# Fitting a nanobody to the helices of KaiA

The surface this nanobody covers is mostly helical, a patch of leucine and aromatic side chains bordered by charged residues. It belongs to the C-terminal domain of the circadian clock protein KaiA from Synechocystis sp.

Target sequence: KPSHFYRNFSPQEKQEYLEDLSSQYREIILSYFSDEGTVNDLLDQFVNQAFFADLAISQILEIHMELMDEFSQHLKLEGRSEEVLLDYRLVLIDILAHLGEMYRRSIPR

Starting nanobody: EVQLVESGGGLVQPGGSLRLSCAASRFYLIYSVAYWVRQAPGKGLEWVSEISISGGRTKYPDSVKGRFTISRDNAKNTLYLQMNSLRPEDTAVYYCAARDLLSAFYSGEPKDYRGQGTLVTVSS

Predicted complex (target, then binder):
Amino acid sequence: KPSHFYRNFSPQEKQEYLEDLSSQYREIILSYFSDEGTVNDLLDQFVNQAFFADLAISQILEIHMELMDEFSQHLKLEGRSEEVLLDYRLVLIDILAHLGEMYRRSIPR
Amino acid sequence: EVQLVESGGGLVQPGGSLRLSCAASRFYLIYSVAYWVRQAPGKGLEWVSEISISGGRTKYPDSVKGRFTISRDNAKNTLYLQMNSLRPEDTAVYYCAARDLLSAFYSGEPKDYRGQGTLVTVSS
């Protein structure tokens, strides 16, 4: 429904929505290479929220880049290489693949 | 030094309410799964509540479900436990705890922290 699209949110609703998605993305990053097996549920939750709000893919990229900068700052403070952050481009790829599949399934038959 | 400091405990009558707070210092709760545990006199630790990193998933054992609510305020680096409809069997020392996943991001192993606890006594 158009009333549920991100572009139609009030400024306050937009801020809360993006903070929630950023928190979810942060959790996905922290969990991505863990053995716990919860990542697919987290990805599905993120992708469903983005899909049903008709969120622009450029906004997902902005969330990714902001979190990479956040983690880059932590790595610098710990004196560690930032090369590990390149592996987390897999998170963005995985989200886009899930989202692409949702769009494919939404095509009328 | 990393610290979790609980507050808000005290004496309350059955049926009453209390809100516990837990302030984190020298680490960020925003990177942690956070939870409350309690220890009744003479008993072992009992898990009481858990909240996910994003705050979107909360878990409770049946003993407190519907009466206790965990929440987090990441901007204030603080965890809360709202306890309603308190019963004498809820009497315990309540501990705030966190599993910091940022440490696992650096070193491959998460770090666990627990506070010193705050006493809640439910008695008429």

All structures and outcomes here are computed rather than measured, reflecting how a predictive model rates each variant's interface. Numbering is sequential along each chain, and substitutions are always in the nanobody. Each design is built on and compared with the reference, the best design so far, and its substitutions are kept only if it becomes the new reference.

## The three loops against the helices

Design 1. Nanobody Tyr31 lies against KaiA Arg26, Leu30 and Phe71 and hydrogen-bonds to Glu70 and His74, while nanobody Ser54 hydrogen-bonds to KaiA Glu27. What happens with p.Tyr31Arg and p.Ser54Ile?

Result: The design underperforms in silico and has no reliable pose. Losing both the ring's packing and the serine's hydroxyl is a plausible cause.

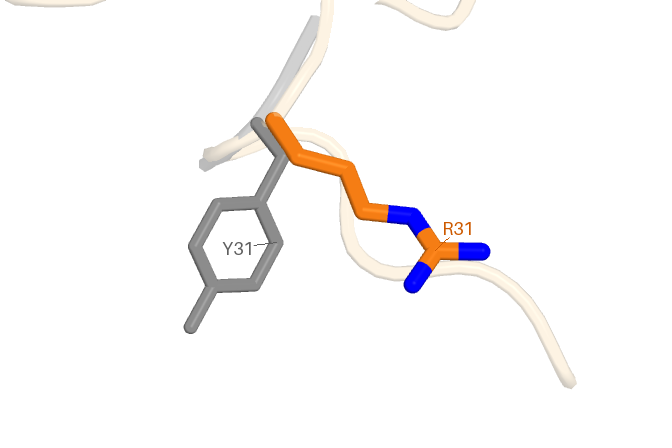
In this view of p.Tyr31Arg, with the old nanobody overlaid on the new pose, the old side chain is gray and the new orange, with no KaiA residue (blue elsewhere) near enough to draw. Throughout, dashed lines are the polar contacts of just the one model drawn; only those that persist from model to model count as bonds in the text.

Design 2. In CDR3, Leu102 touches KaiA Phe71 and His74. How does p.Leu102Ile fare alongside p.Tyr31Asn, which replaces the CDR1 ring sharing those partners?

Result: It slightly underperforms in silico, and its placement is uncertain. Isoleucine stays hydrophobic, which may limit the damage.

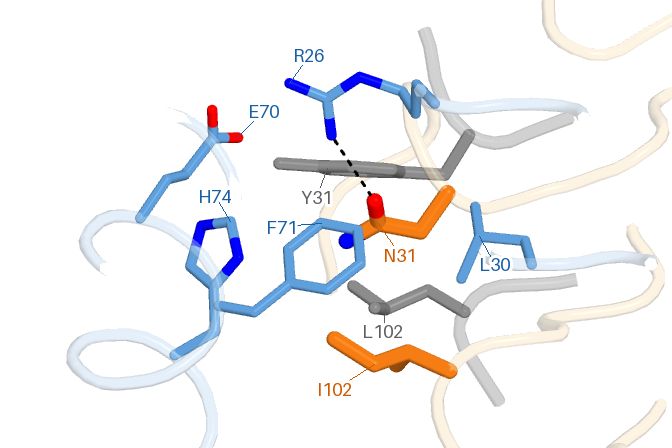
Substitutions p.Tyr31Asn and p.Leu102Ile with KaiA Arg26, Leu30, Glu70, Phe71 and His74.

Design 3. Nanobody Tyr28 rests on KaiA His74, nanobody Ile53 on KaiA Glu27 and Leu30, and nanobody Ala34 has no lasting partner. What follows from p.Tyr28Thr, p.Ala34Asn and p.Ile53Pro?

Result: The trio underperforms in silico. No dependable contacts explain this, though proline could distort CDR2.

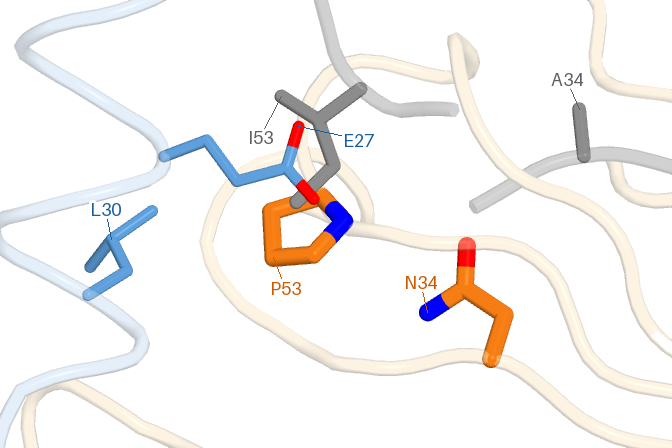
Substitutions p.Ile53Pro and p.Ala34Asn with KaiA Glu27 and Leu30.

Design 4. What if p.Tyr31Ser and p.Leu102Asn replace the side chains covering KaiA Phe71 and His74?

Result: In silico, the pair underperforms, with no settled pose. Small polar groups probably cover that aromatic surface poorly.

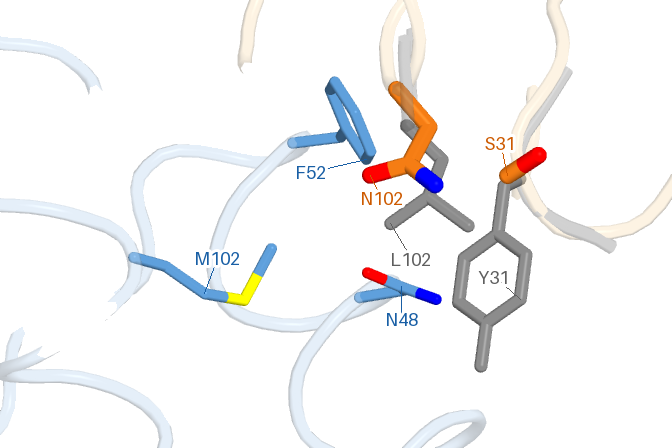
Substitutions p.Tyr31Ser and p.Leu102Asn, overlaid in the new pose, with KaiA Asn48, Phe52 and Met102.

Design 5. At the same positions, what do p.Tyr31Glu and p.Leu102Thr do?

Result: They also underperform in silico, leaving the pose unresolved. Besides shrinking the hydrophobic surface, they may bring a repelling charge near KaiA Glu70.

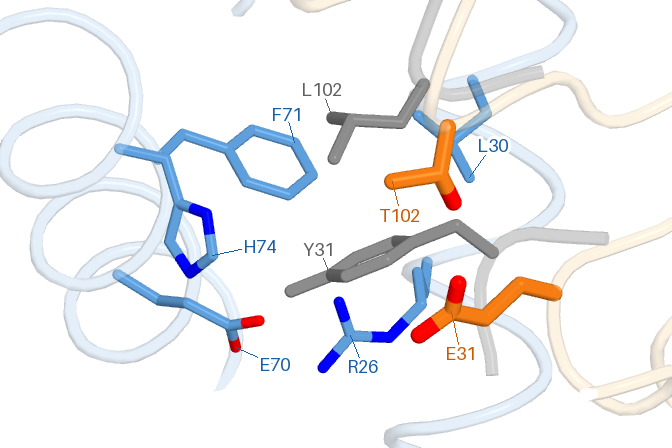
Substitutions p.Tyr31Glu and p.Leu102Thr with KaiA Arg26, Leu30, Glu70, Phe71 and His74.

Design 6. Nanobody Arg57 grazes KaiA Leu42 and Gln45, and nanobody Leu101 meets KaiA Leu30. How do p.Arg57Asn and p.Leu101Trp fare with p.Tyr28Thr, beside KaiA His74?

Result: This combination underperforms in silico. Without a trustworthy pose, the cause remains open.

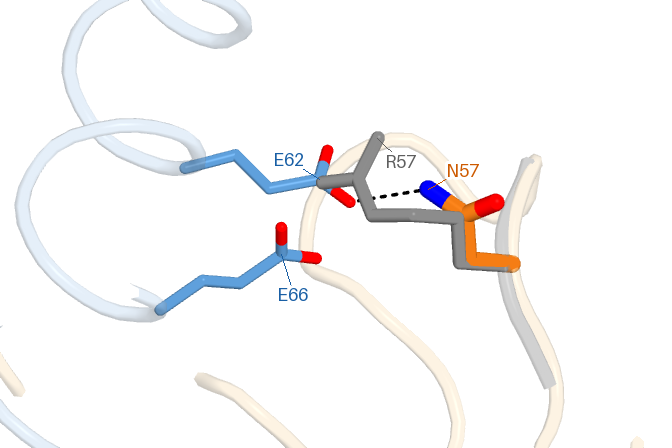
Substitution p.Arg57Asn, overlaid in the new pose, with KaiA Glu62 and Glu66.

Design 7. Together, CDR2 residues Ile53 and Ser54 cover KaiA Ser23, Gln24, Glu27 and Leu30. What comes of p.Ile53His and p.Ser54Gly?

Result: The altered loop underperforms in silico and cannot be placed reliably. Glycine removes the hydroxyl that bonds to KaiA Glu27 and may loosen the backbone.

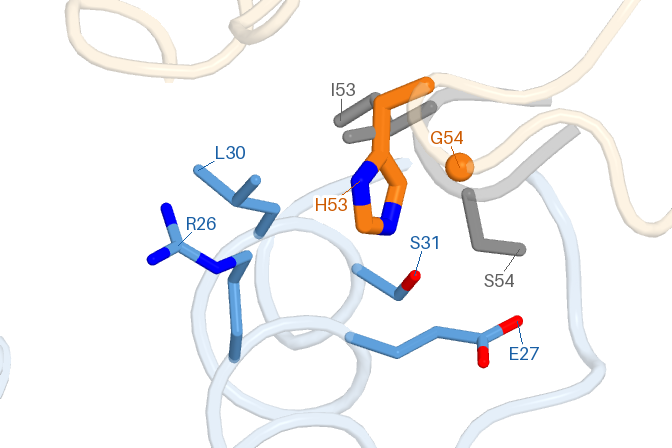
Substitutions p.Ile53His and p.Ser54Gly, overlaid in the new pose, with KaiA Arg26, Glu27, Leu30 and Ser31.

Design 8. Nanobody Tyr106 contacts KaiA His74, Leu75, Glu78 and Arg80. What happens when p.Tyr106Arg accompanies p.Ser54Asp, at the serine facing KaiA Glu27?

Result: The design underperforms in silico. Its contacts are uncertain, but in the original pose each new charge would approach a like one, KaiA Arg80 or Glu27.

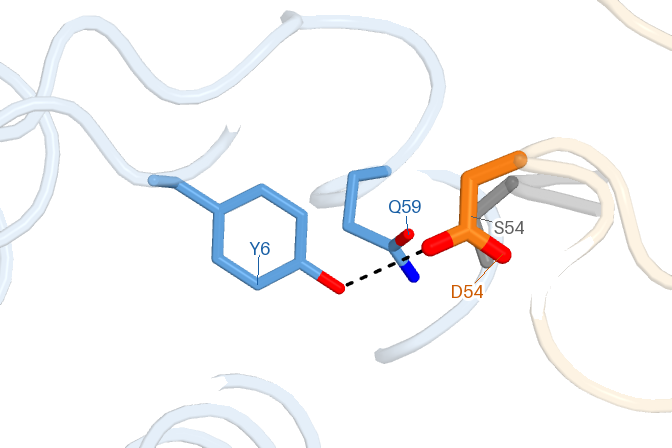
Substitution p.Ser54Asp, overlaid in the new pose, with KaiA Tyr6 and Gln59.

## The hydrophobic patch and its neighbors

Design 9. Nanobody Phe105 sits against KaiA Phe71, Leu75 and Tyr88. What is the effect of p.Phe105Leu with p.Arg57Thr, at the interface's edge?

Result: The pair outperforms in silico and becomes the reference. Nanobody Leu105 retains KaiA Phe71 and Tyr88 as partners, while the threonine makes no persistent contact. Leucine may fit the patch more easily than a rigid ring, although either substitution could be responsible.

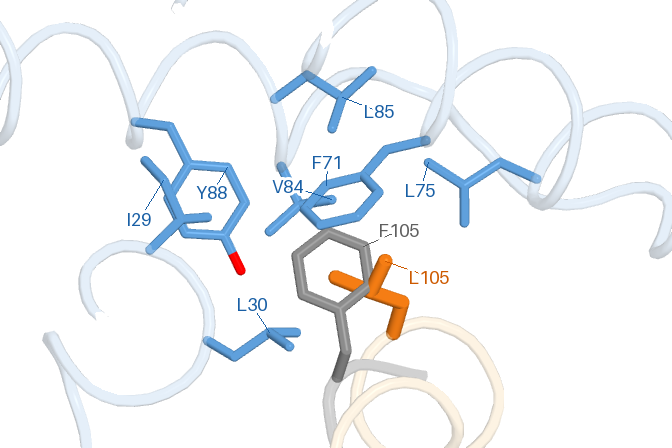
Substitution p.Phe105Leu with KaiA residues including Phe71, Leu75, Val84 and Tyr88.

Design 10. Nanobody Ile30 leans on KaiA Arg26, and nanobody Ile53 on KaiA Glu27 and Leu30. How do p.Ile30Glu and p.Ile53Pro compare?

Result: They underperform by a wide margin in silico, yielding no clear pose. Glutamate might be repelled by KaiA Glu70, and proline might again strain CDR2.

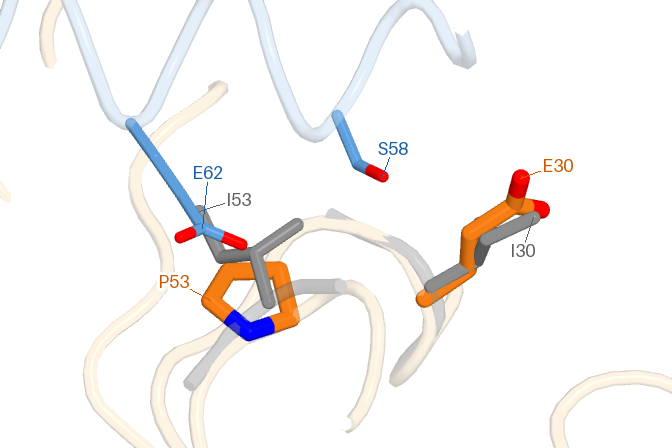
Substitutions p.Ile30Glu and p.Ile53Pro, overlaid in the new pose, with KaiA Ser58 and Glu62.

Design 11. What if p.Ser54His and p.Leu101Glu replace the hydroxyl bonded to KaiA Glu27 and the leucine touching KaiA Leu30?

Result: The design greatly underperforms in silico. Its placement is unreliable, but histidine may crowd the helix, and glutamate may repel KaiA Glu36.

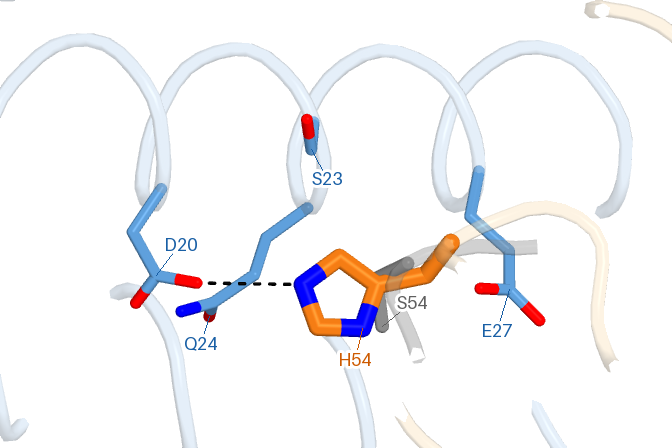
Substitution p.Ser54His with KaiA Asp20, Ser23, Gln24 and Glu27.

Design 12. Nanobody Tyr28 and Tyr31 both touch KaiA His74. Where do p.Tyr28Thr and p.Tyr31Gln lead?

Result: In silico, this design underperforms badly and lacks a convincing pose. Removing both rings likely strips away much of CDR1's packing.

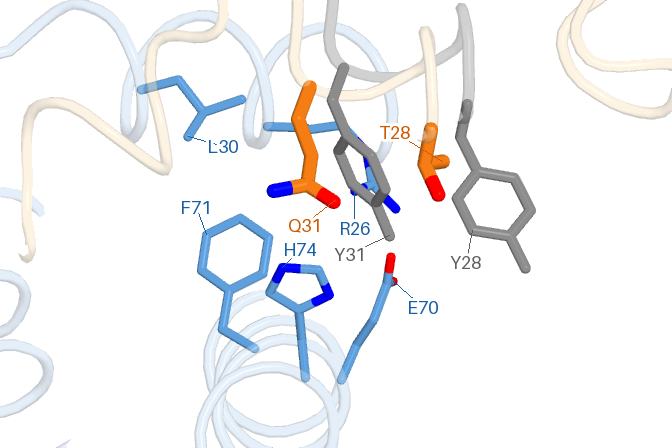
Substitutions p.Tyr28Thr and p.Tyr31Gln with KaiA Arg26, Leu30, Glu70, Phe71 and His74.

Design 13. Nanobody Leu101 contacts KaiA Leu30, whereas nanobody Ser103 has no regular partner. What do p.Leu101Lys and p.Ser103Ala bring?

Result: They outperform the reference in silico and form the new one. The lysine still touches KaiA Leu30 and adds a salt bridge to Glu36, suggesting that a hydrocarbon stem with a positive tip suits this spot, though the alanine may contribute. Nanobody Tyr106 trades its backbone hydrogen bond to KaiA Arg80 for a hydrogen bond to Glu78, and nanobody Leu102 shifts from KaiA His74 to Leu75.

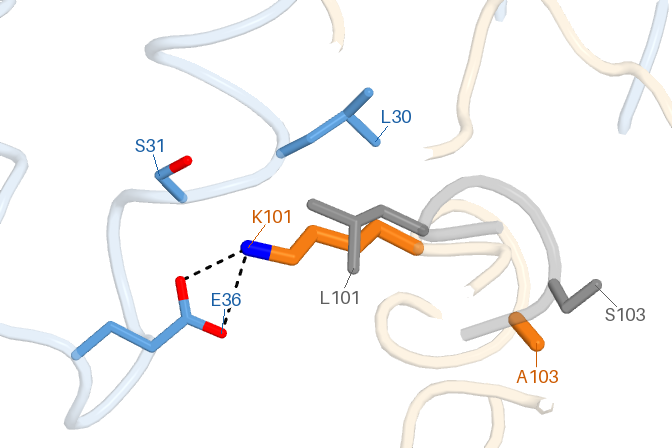
Substitutions p.Leu101Lys and p.Ser103Ala with KaiA Leu30, Ser31 and Glu36.

## The center and the rim

Design 14. Nanobody Leu105 now touches KaiA Leu30, Phe71 and Tyr88, and nanobody Tyr28 still meets KaiA His74. What about p.Tyr28Asn with p.Leu105Ile?

Result: The design probably underperforms in silico, so the reference stands. Isoleucine exchanges KaiA Phe71 for Val84, asparagine finds no stable partner, and nanobody Tyr31 loses KaiA His74. A looser CDR1 hold on that histidine may be the cost.

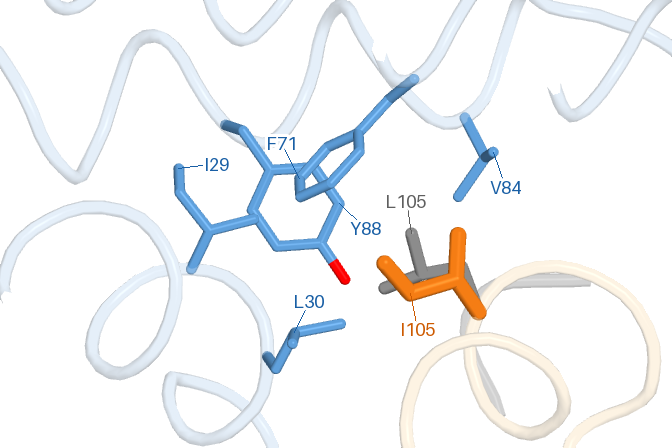
Substitution p.Leu105Ile with KaiA Ile29, Leu30, Phe71, Val84 and Tyr88.

Design 15. Nanobody Ile30 touches KaiA Arg26, nanobody Leu102 touches KaiA Phe71 and Leu75, and nanobody Gly56 has no consistent contact. How do p.Ile30Lys, p.Gly56Arg and p.Leu102Phe fare?

Result: Together they outperform in silico, giving a new reference. The lysine forms a salt bridge with KaiA Glu70, despite the like charge of Arg26 nearby. The new arginine pairs with KaiA Asp20 and lies against Gln24, and the phenylalanine spans KaiA Phe71, His74 and Leu75. Charge pairing and broader packing may both help, but their shares cannot be separated.

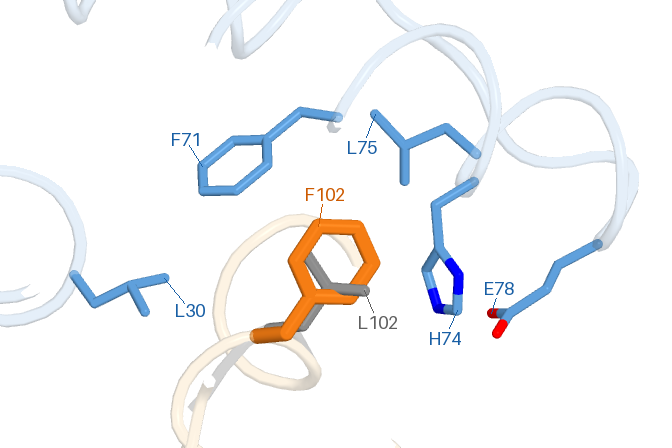
Substitution p.Leu102Phe with KaiA Leu30, Phe71, His74, Leu75 and Glu78.

Design 16. Nanobody Ile53 now covers KaiA Arg26, Glu27 and Leu30, and nanobody Lys101 touches only KaiA Leu30. What follows from p.Ile53Lys and p.Lys101Trp?

Result: The pair underperforms heavily in silico. Nanobody Lys53 gains a salt bridge to KaiA Glu27, and the tryptophan spreads over KaiA Leu30, Ser31, Ser34 and Glu36. However, nanobody Tyr31 loses its packing against KaiA Glu70, as does nanobody Ser54 against KaiA Ser23 and Gln24. The added contacts may displace more useful ones.

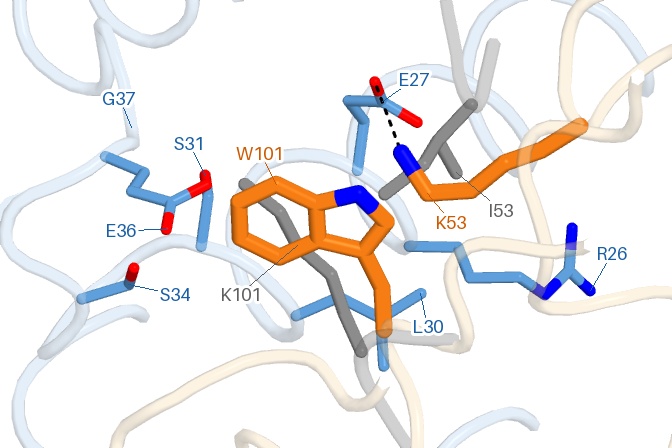
Substitutions p.Ile53Lys and p.Lys101Trp with KaiA residues including Glu27, Leu30, Ser31, Ser34 and Glu36.

## The whole interface

Design 15 is the best overall, carrying p.Ile30Lys, p.Gly56Arg, p.Arg57Thr, p.Leu101Lys, p.Leu102Phe, p.Ser103Ala and p.Phe105Leu. It far outperforms the start in silico, and its interface is predicted with moderate confidence.

Final nanobody: EVQLVESGGGLVQPGGSLRLSCAASRFYLKYSVAYWVRQAPGKGLEWVSEISISGRTTKYPDSVKGRFTISRDNAKNTLYLQMNSLRPEDTAVYYCAARDKFAALYSGEPKDYRGQGTLVTVSS

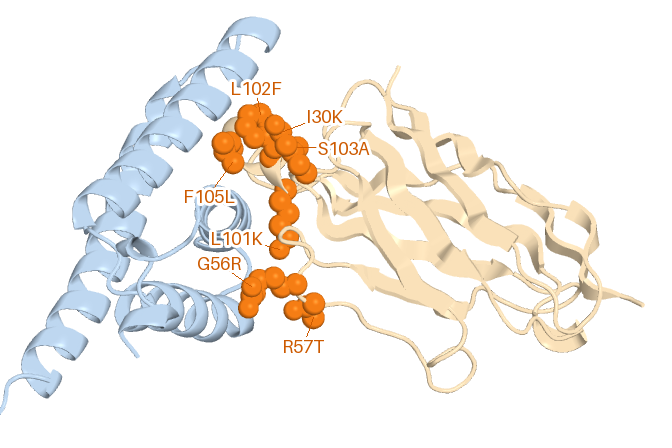
The final complex, with KaiA pale blue, the nanobody pale orange and side chains that differ from the start as orange spheres.

The predictions favor hydrophobic cover over KaiA Leu30, Phe71, Leu75 and Tyr88, supplied by nanobody Tyr31, Ile53, Phe102 and Leu105. Around that center, they favor nanobody Tyr28 against KaiA His74, and hydroxyls on nanobody Tyr31, Ser54 and Tyr106 bonding to KaiA Glu70, Glu27 and Glu78, respectively. Long, positive side chains at nanobody positions 30, 56 and 101 appear to suit the acidic rim of KaiA Glu70, Asp20 and Glu36, although the Glu36 bridge is absent from the final model.

The predictions disfavor designs that remove the CDR1 tyrosines, replace nanobody Ile53 or Ser54, put acids at nanobody positions 30, 31, 54 or 101, or install tryptophan at 101 or small polar residues at 102. Because every design combines substitutions, each preference for a single position remains an inference.